# Substitutions in a minibinder against a winged helix-turn-helix domain

The surface our binder covers lies on a winged helix-turn-helix domain-containing protein from Corynebacterium. It combines helices bearing aromatic and aliphatic side chains with loops that carry several arginines. The binder, 83 residues long, meets it with helices and loops of its own, including a strongly acidic stretch.

Target sequence: MDSDNTPIIDQFRPAVLRVLTDGRERRISELGDEVVRYMGLSPDVLAETVPSGQPRYRNRIAWACSSFAQAGLVFRPKRGRYVISDDGREVDSRNLAEYSEKDMLEWPKWRQYQDEIRERKSSGNAAANLLASSGERSGRTLAAWG

Starting binder: SDEEMRRRVKAFMKVLSSPRIQKKYPGAKKLLEKMEKTPEKVLIEAMKEALFRFPGDNFEDDDDEDDDDFQIEVANAIDFLLQ

Predicted structure:
Amino acid sequence: MDSDNTPIIDQFRPAVLRVLTDGRERRISELGDEVVRYMGLSPDVLAETVPSGQPRYRNRIAWACSSFAQAGLVFRPKRGRYVISDDGREVDSRNLAEYSEKDMLEWPKWRQYQDEIRERKSSGNAAANLLASSGERSGRTLAAWG
Amino acid sequence: SDEEMRRRVKAFMKVLSSPRIQKKYPGAKKLLEKMEKTPEKVLIEAMKEALFRFPGDNFEDDDDEDDDDFQIEVANAIDFLLQ
Repeated sequence: MDSDNTPIIDQFRPAVLRVLTDGRERRISELGDEVVRYMGLSPDVLAETVPSGQPRYRNRIAWACSSFAQAGLVFRPKRGRYVISDDGREVDSRNLAEYSEKDMLEWPKWRQYQDEIRERKSSGNAAANLLASSGERSGRTLAAWG
Repeated sequence: SDEEMRRRVKAFMKVLSSPRIQKKYPGAKKLLEKMEKTPEKVLIEAMKEALFRFPGDNFEDDDDEDDDDFQIEVANAIDFLLQ
């Protein structure tokens, strides 16, 4: 189950902001349904899964929302719920086709979060070390989650 | 603390055993089986990382659909970390 047909997370990020730009609070499940309609995701894409069995598109939307919450582009008024911030509306106004973690470095909160991830990784995170020792996860970076 | 994370890991595994969650998250049963075979130390670290990215309260039993969404976010993060 590769991600060849599912849009990359950088393409999901602008779509997530666009759906949220009306300012209405949404549950992640509702947001996912609206992103499907907005992006016109095909049934074949909807059927793609990550190894755990979660639909790949929902997985990427969740990570996009997490990155936005850490960057201050959305708020979490309640766990599992998201609402756009003023900074998120500003990014939406740019009409971007893609918005990457590198692009998000413009936000001080995102830089601080990346520093925190780097510090956690350099302190010998036991889960990351144990996963790396199995050999199946070589080449992955926990800092990016992507 | 590690003891708090131990408690959250146990509560989360109980969530994954719920029929409601298993219906909404196709991989929940498989993830639960994997967690049962995973050393507790690894599970604690995975939970710390998952909650760092998807912060939330405890995993006490709750039929609220809002909690389902959060619990599925956490499930996905843990499944990724344990791959």

All structures and binding effects here are computed predictions, not laboratory measurements. Every substitution is in the binder, and each mutant is built on and compared with the current lead, initially the starting design.

## A77R

Binder A77, in helix 5, rests against target W63. With arginine in its place, predicted binding suffers greatly. No reliable bound arrangement emerges, so we cannot describe new contacts. A long, charged side chain probably cannot fit where a methyl group meets the tryptophan.

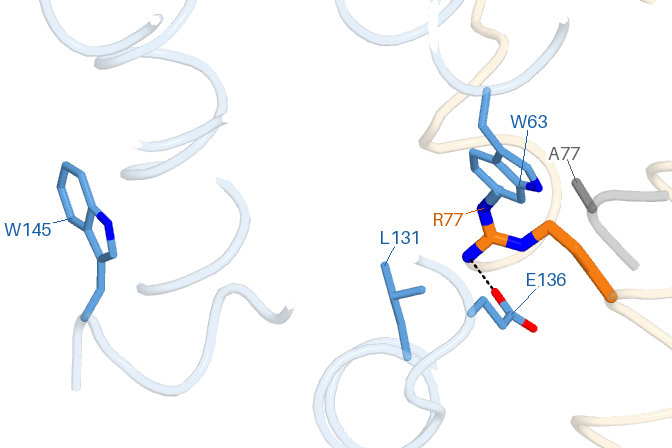
A77R near target W63, L131 and W145, with the old side chain gray, the new one orange and target residues blue. Throughout, dashed lines are the polar contacts of just the one model drawn; the text follows the consensus of the predictions, so the two can differ.

## D62E/F70Y

Binder D62, in a loop, has no stable target contact, while F70 in helix 5 lies against target R79. The pair is predicted to be beneficial for binding, and this mutant becomes the current lead.

Binder E62 still finds no regular partner, Y70 keeps the contact with target R79, and binder D57 gains a backbone hydrogen bond to that arginine. Tyrosine offers a flat face for the guanidinium group plus a polar edge, which may help, but neither substitution is tested alone.

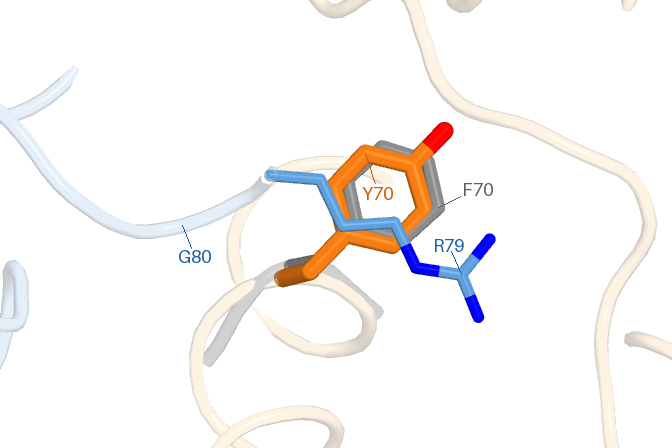
F70Y beside target R79 and G80.

## Y70Q

Here glutamine replaces the binder ring lying on target R79. Binding is expected to decrease relative to the current lead. Binder Q70 still touches R79 and even hydrogen-bonds to it, but the salt bridge from binder D66 to target R27 and some backbone hydrogen bonds disappear. An amide seems a poor replacement for a broad aromatic face.

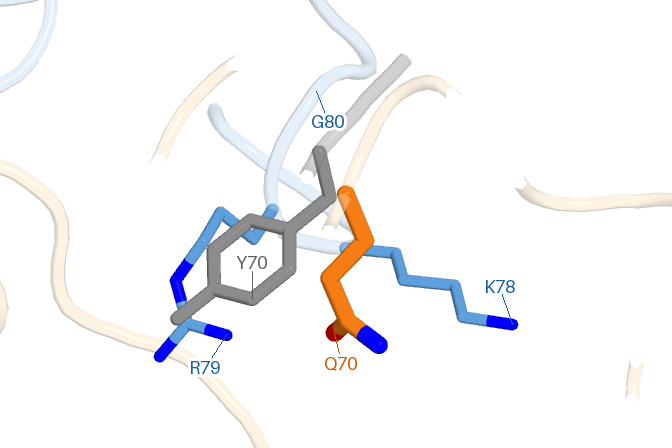
Y70Q with target K78, R79 and G80.

## K30R/F54Y

Binder K30, in helix 3, grazes target P51, and the binder's loop residue F54 nestles against target A62, W63 and S66. Computationally, this mutant binds less favorably than the current lead.

Binder R30 makes only glancing contacts. Y54 hydrogen-bonds to the backbone of target A62 and stays against S66, but it and binder A77 both lose their packing with target W63. The hydroxyl may displace the ring from a nonpolar site, although K30R could contribute.

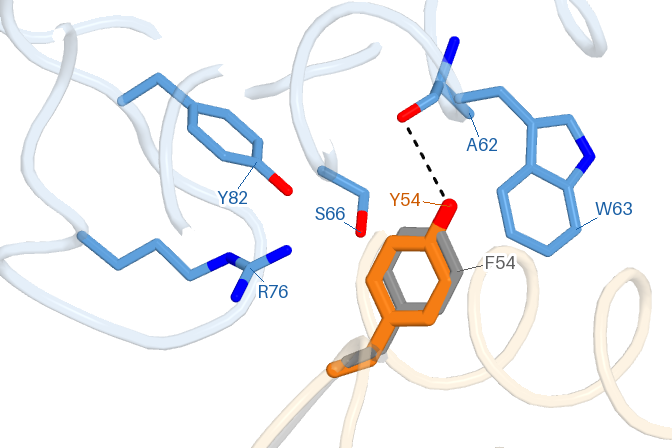
F54Y among target A62, W63 and S66.

## D67Q/F80V

In binder helix 5, D67 forms a salt bridge with target R79 and F80 leans on target L131. For this pair, predicted binding is much lower. Binder Q67 only brushes R79, and V80 hardly reaches the target. Losing a charge pair and nonpolar bulk together probably outweighs the new salt bridges made by binder E62 and D63.

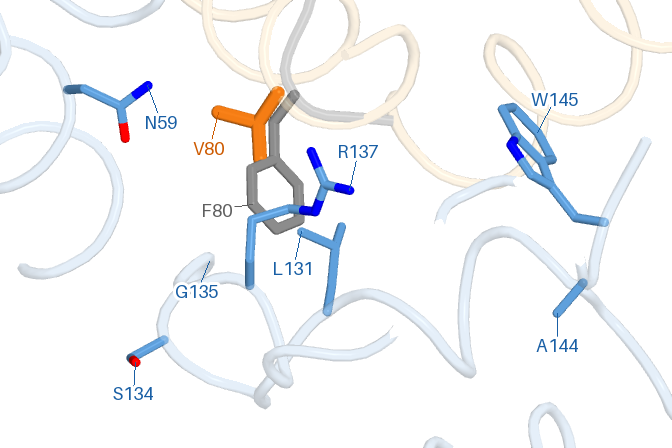
F80V near target N59, L131 and R137.

## E73K

Binder E73, in helix 5, sits against target I28 and Y82 and hydrogen-bonds to the tyrosine. On reversing its charge, predicted binding suffers. Binder K73 loses these contacts and lies near the positive target R79, and the binder settles differently. The lost hydrogen bond is a likely cause, with repulsion perhaps adding to it.

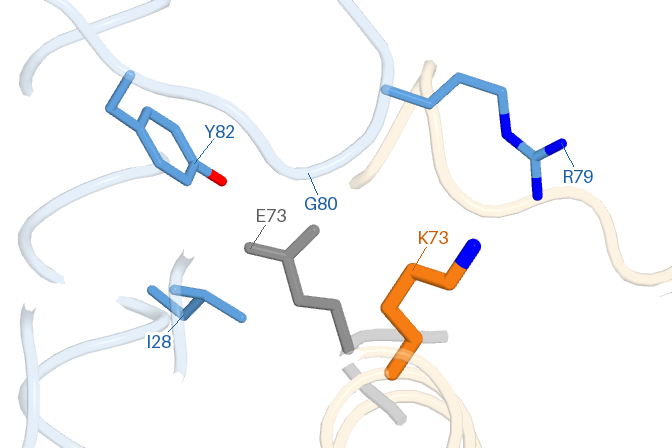
E73K with target I28, R79 and Y82.

## F54W/F80A

This mutant enlarges binder F54, which touches target A62, W63 and S66, and trims binder F80, which touches target L131. The combination is predicted to be detrimental to binding.

Binder W54 keeps the same partners, while A80 merely skims target S134. The binder moves, losing backbone hydrogen bonds to target Q70 and R76. Crowding at position 54 or the gap left at 80 could be responsible.

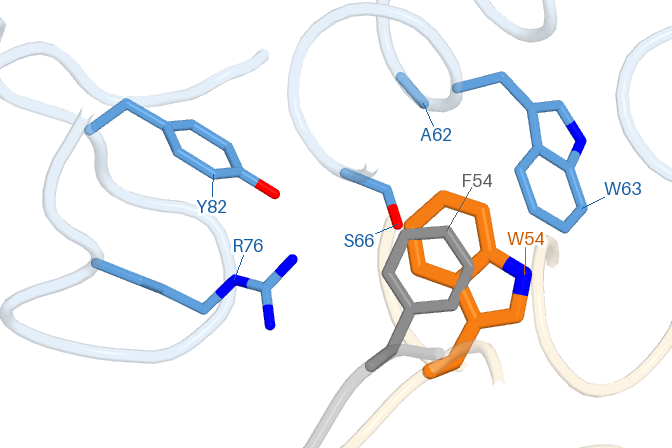
F54W against target A62, W63 and S66.

## E49T/Y70W

Binder E49, in helix 4, forms a salt bridge with target R120, hydrogen-bonds to N125 and touches A127 and A128. Binder Y70 covers target R79. With both replaced, binding is expected to stay about level, so the current lead stands.

The binder repositions, with T49 against target L130 and L131 and W70 still on R79. Another aromatic appears acceptable at position 70 and the salt bridge may be dispensable, though opposing effects could be cancelling.

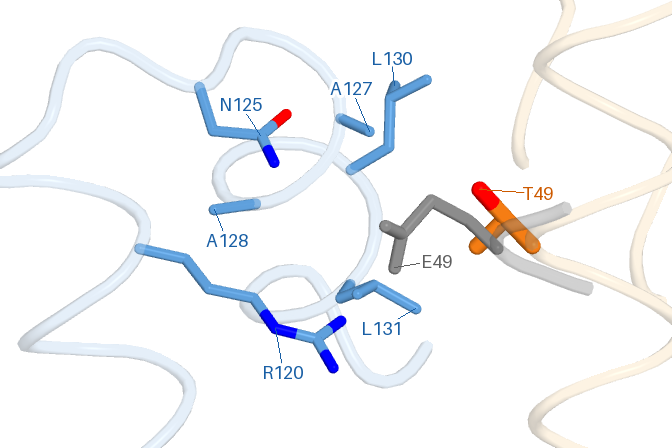
E49T near target R120, N125, L130 and L131.

## L81F

Binder L81, near the end of helix 5, contacts target L131. Computationally, the phenylalanine mutant binds far more favorably, and it becomes the current lead, retaining D62E/F70Y.

Binder F81 now meets target W63 and W145, and binder D69 gains a hydrogen bond to the backbone of target S29. Because this substitution is made alone, it earns the credit. The ring probably suits the broad faces of the two tryptophans better than a branched leucine can.

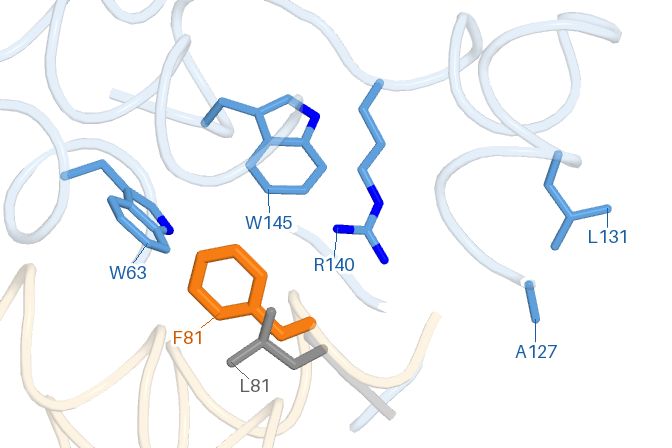
L81F with target W63, L131 and W145.

## F52P

Binder F52, in helix 4, lies across target Y113, E116 and R120, and its backbone hydrogen-bonds to target Q70. For proline here, predicted binding is much lower.

Binder P52 keeps the hydrogen bond and the R120 contact but loses Y113 and E116. The binder shifts, and its E49 no longer pairs with target R120. Proline likely covers too little surface and may also distort the helix.

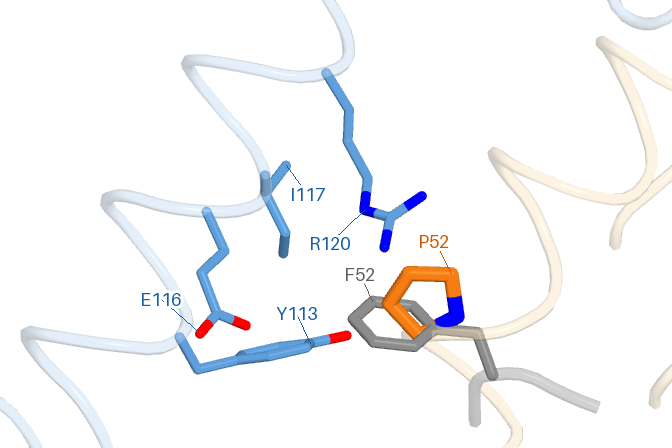
F52P beside target Y113, E116 and R120.

## K30E/R53Y

In the current lead, binder K30 hydrogen-bonds to the backbone of target P51 and touches S52. Binder R53, in helix 4, rests on target W63, hydrogen-bonds to Y113 and makes backbone hydrogen bonds to S66 and R76. With both substitutions, predicted binding suffers.

Binder E30 has no lasting contact. Y53 keeps those backbone bonds and touches target W63, Y113, I117 and L131, but loses the hydrogen bond to Y113. The added packing apparently cannot repay the lost polar contacts, though we cannot divide the cost between the sites.

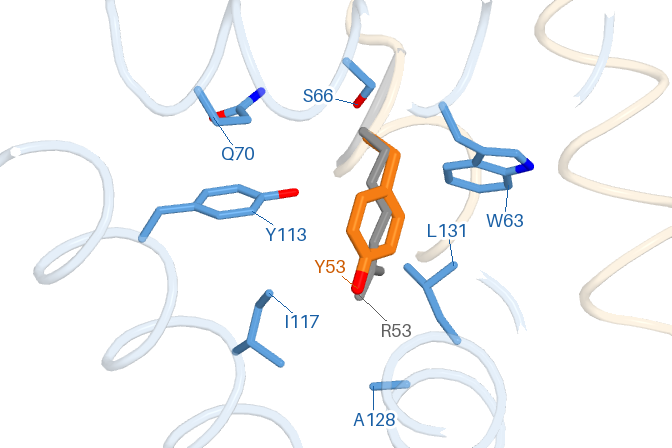
R53Y among target W63, Y113, I117 and L131.

## D66E

Binder D66, in helix 5, holds target R27 through a salt bridge and a backbone hydrogen bond. Glutamate is predicted to be roughly neutral for binding and is not carried forward. Binder E66 pairs with both target R27 and R81 but lacks the backbone bond. Either acid seems adequate beside these flexible arginines.

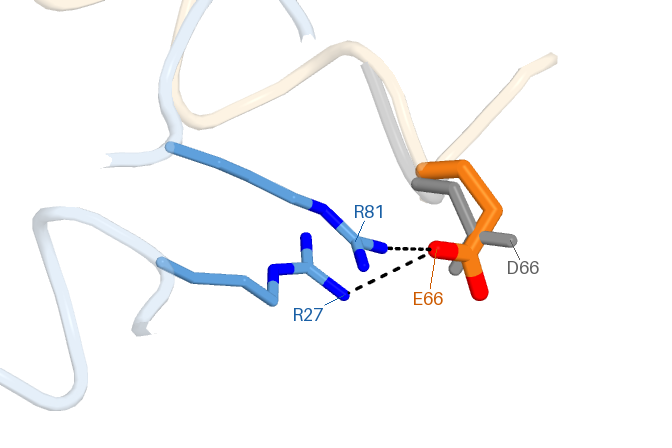
D66E with target R27 and R81.

## D66S/E73R

This mutant removes two binder acids: D66, paired with target R27, and E73, which meets target I28 and Y82. Binding is expected to decrease relative to the current lead.

Binder S66 scarcely reaches R27, and R73 lies against target R79 instead of its former partners. The binder also changes position. The resemblance to E73K suggests that position 73 contributes, but the lost salt bridge may matter too.

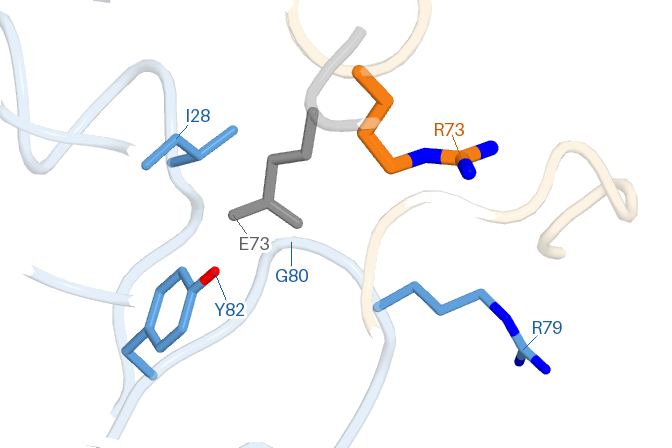
E73R near target I28, R79 and Y82.

## Y70D

An acid now replaces binder Y70 against target R79. Computationally, the mutant binds far less favorably than the current lead. Binder D70 does form a salt bridge with R79, but the binder is displaced and loses contacts with target P51, W63 and Q70. As with glutamine, a polar interaction seems unable to replace the ring's support.

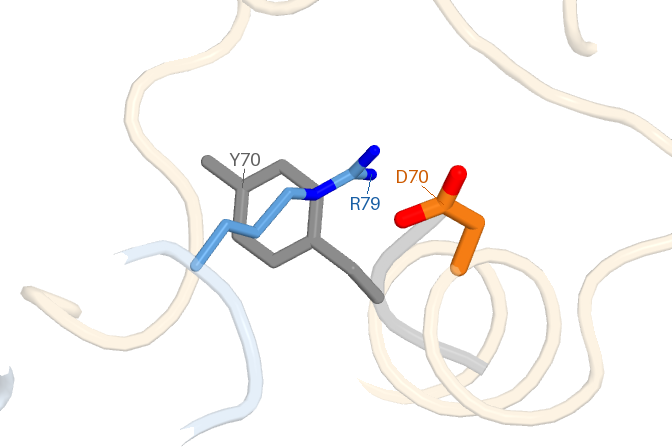
Y70D at target R79, with the old binder overlaid on the new pose.

## E73W

Tryptophan replaces binder E73, the partner of target I28 and Y82. For this mutant, predicted binding is much lower. Binder W73 turns to target R79, and the rearranged complex loses contacts at target P51, W63 and Q70. Since tryptophan is uncharged, repulsion cannot explain every loss at this position. All three replacements give up the fit against I28 and the hydrogen bond to Y82, the likelier common cause.

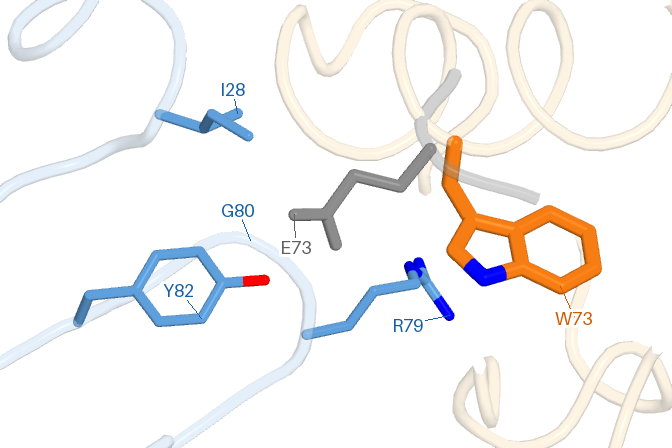
E73W with target I28, R79 and Y82.

## F59M/D79N

Binder F59, in a loop, lightly touches target R79, while binder D79 in helix 5 hydrogen-bonds to target S52. Predicted binding is essentially unaffected by the pair, and the current lead remains. Binder M59 makes no consistent contact, and N79 touches S52 without the hydrogen bond. Both positions appear tolerant of these modest changes.

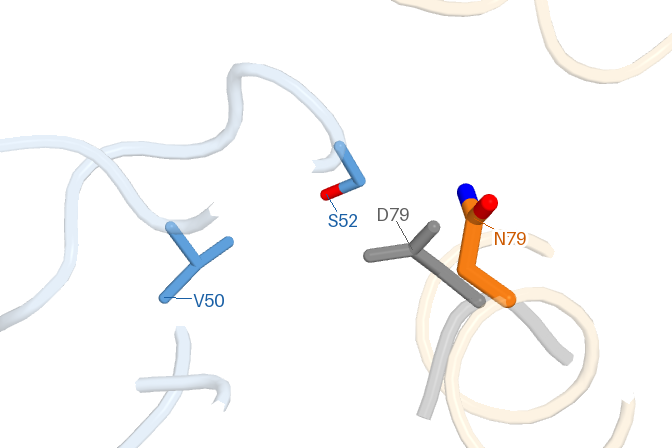
D79N beside target V50 and S52.

## F80V

In the current lead, binder F80 lies against target W63 and A144. Valine, this time on its own, is predicted to be detrimental to binding. Binder V80 retains W63 but loses A144, and binder D69 loses its hydrogen bond to the backbone of target S29. A small side chain probably underfills this site, consistent with both earlier mutants that shrink it.

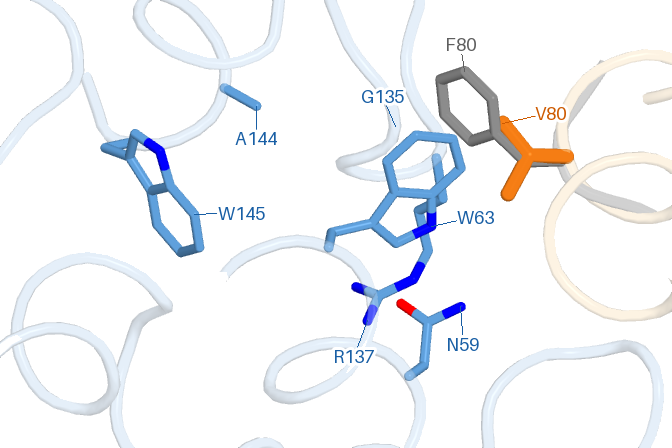
F80V near target W63, A144 and W145.

## The resulting design

The best design carries D62E/F70Y/L81F. It is predicted to bind far better than the starting design, with a confidently modelled interface.

Its sequence: SDEEMRRRVKAFMKVLSSPRIQKKYPGAKKLLEKMEKTPEKVLIEAMKEALFRFPGDNFEDEDDEDDDDYQIEVANAIDFFLQ

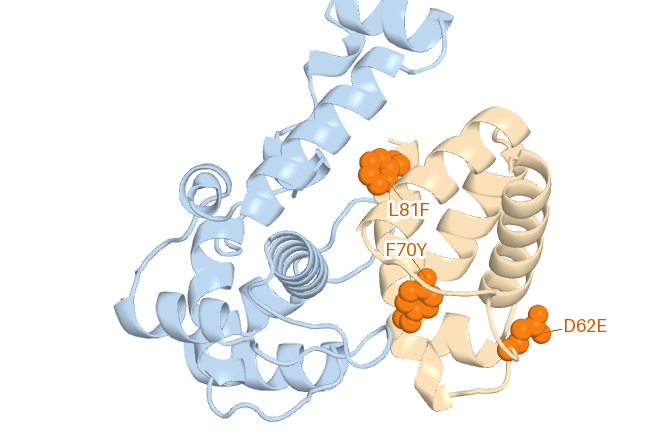
The whole final complex, with the target pale blue, the binder pale orange and side chains that differ from the start as orange spheres.

## What this target wants from a binder

The predictions favor nonpolar side chains around target W63: phenylalanine at binder position 81, reaching target W145, another at 80, and a small alanine at 77. They also favor keeping binder F52 across the target helix bearing Y113 and R120. Binder K30, R53 and F54 look worth retaining, although each is only changed alongside another residue.

At the target's basic loops, the predictions favor an aromatic at binder position 70 against target R79, and glutamate at 73 against target I28 and Y82. Either acid serves at binder position 66, and the acid at 67 may help. Binder positions 49, 59 and 79 seem more forgiving.

The changes to avoid are arginine at binder position 77, proline at 52, small residues at 80, and basic or bulky residues at 73. The predictions also argue against trading the ring at 70 for a small polar group, even one that makes a new hydrogen bond or salt bridge.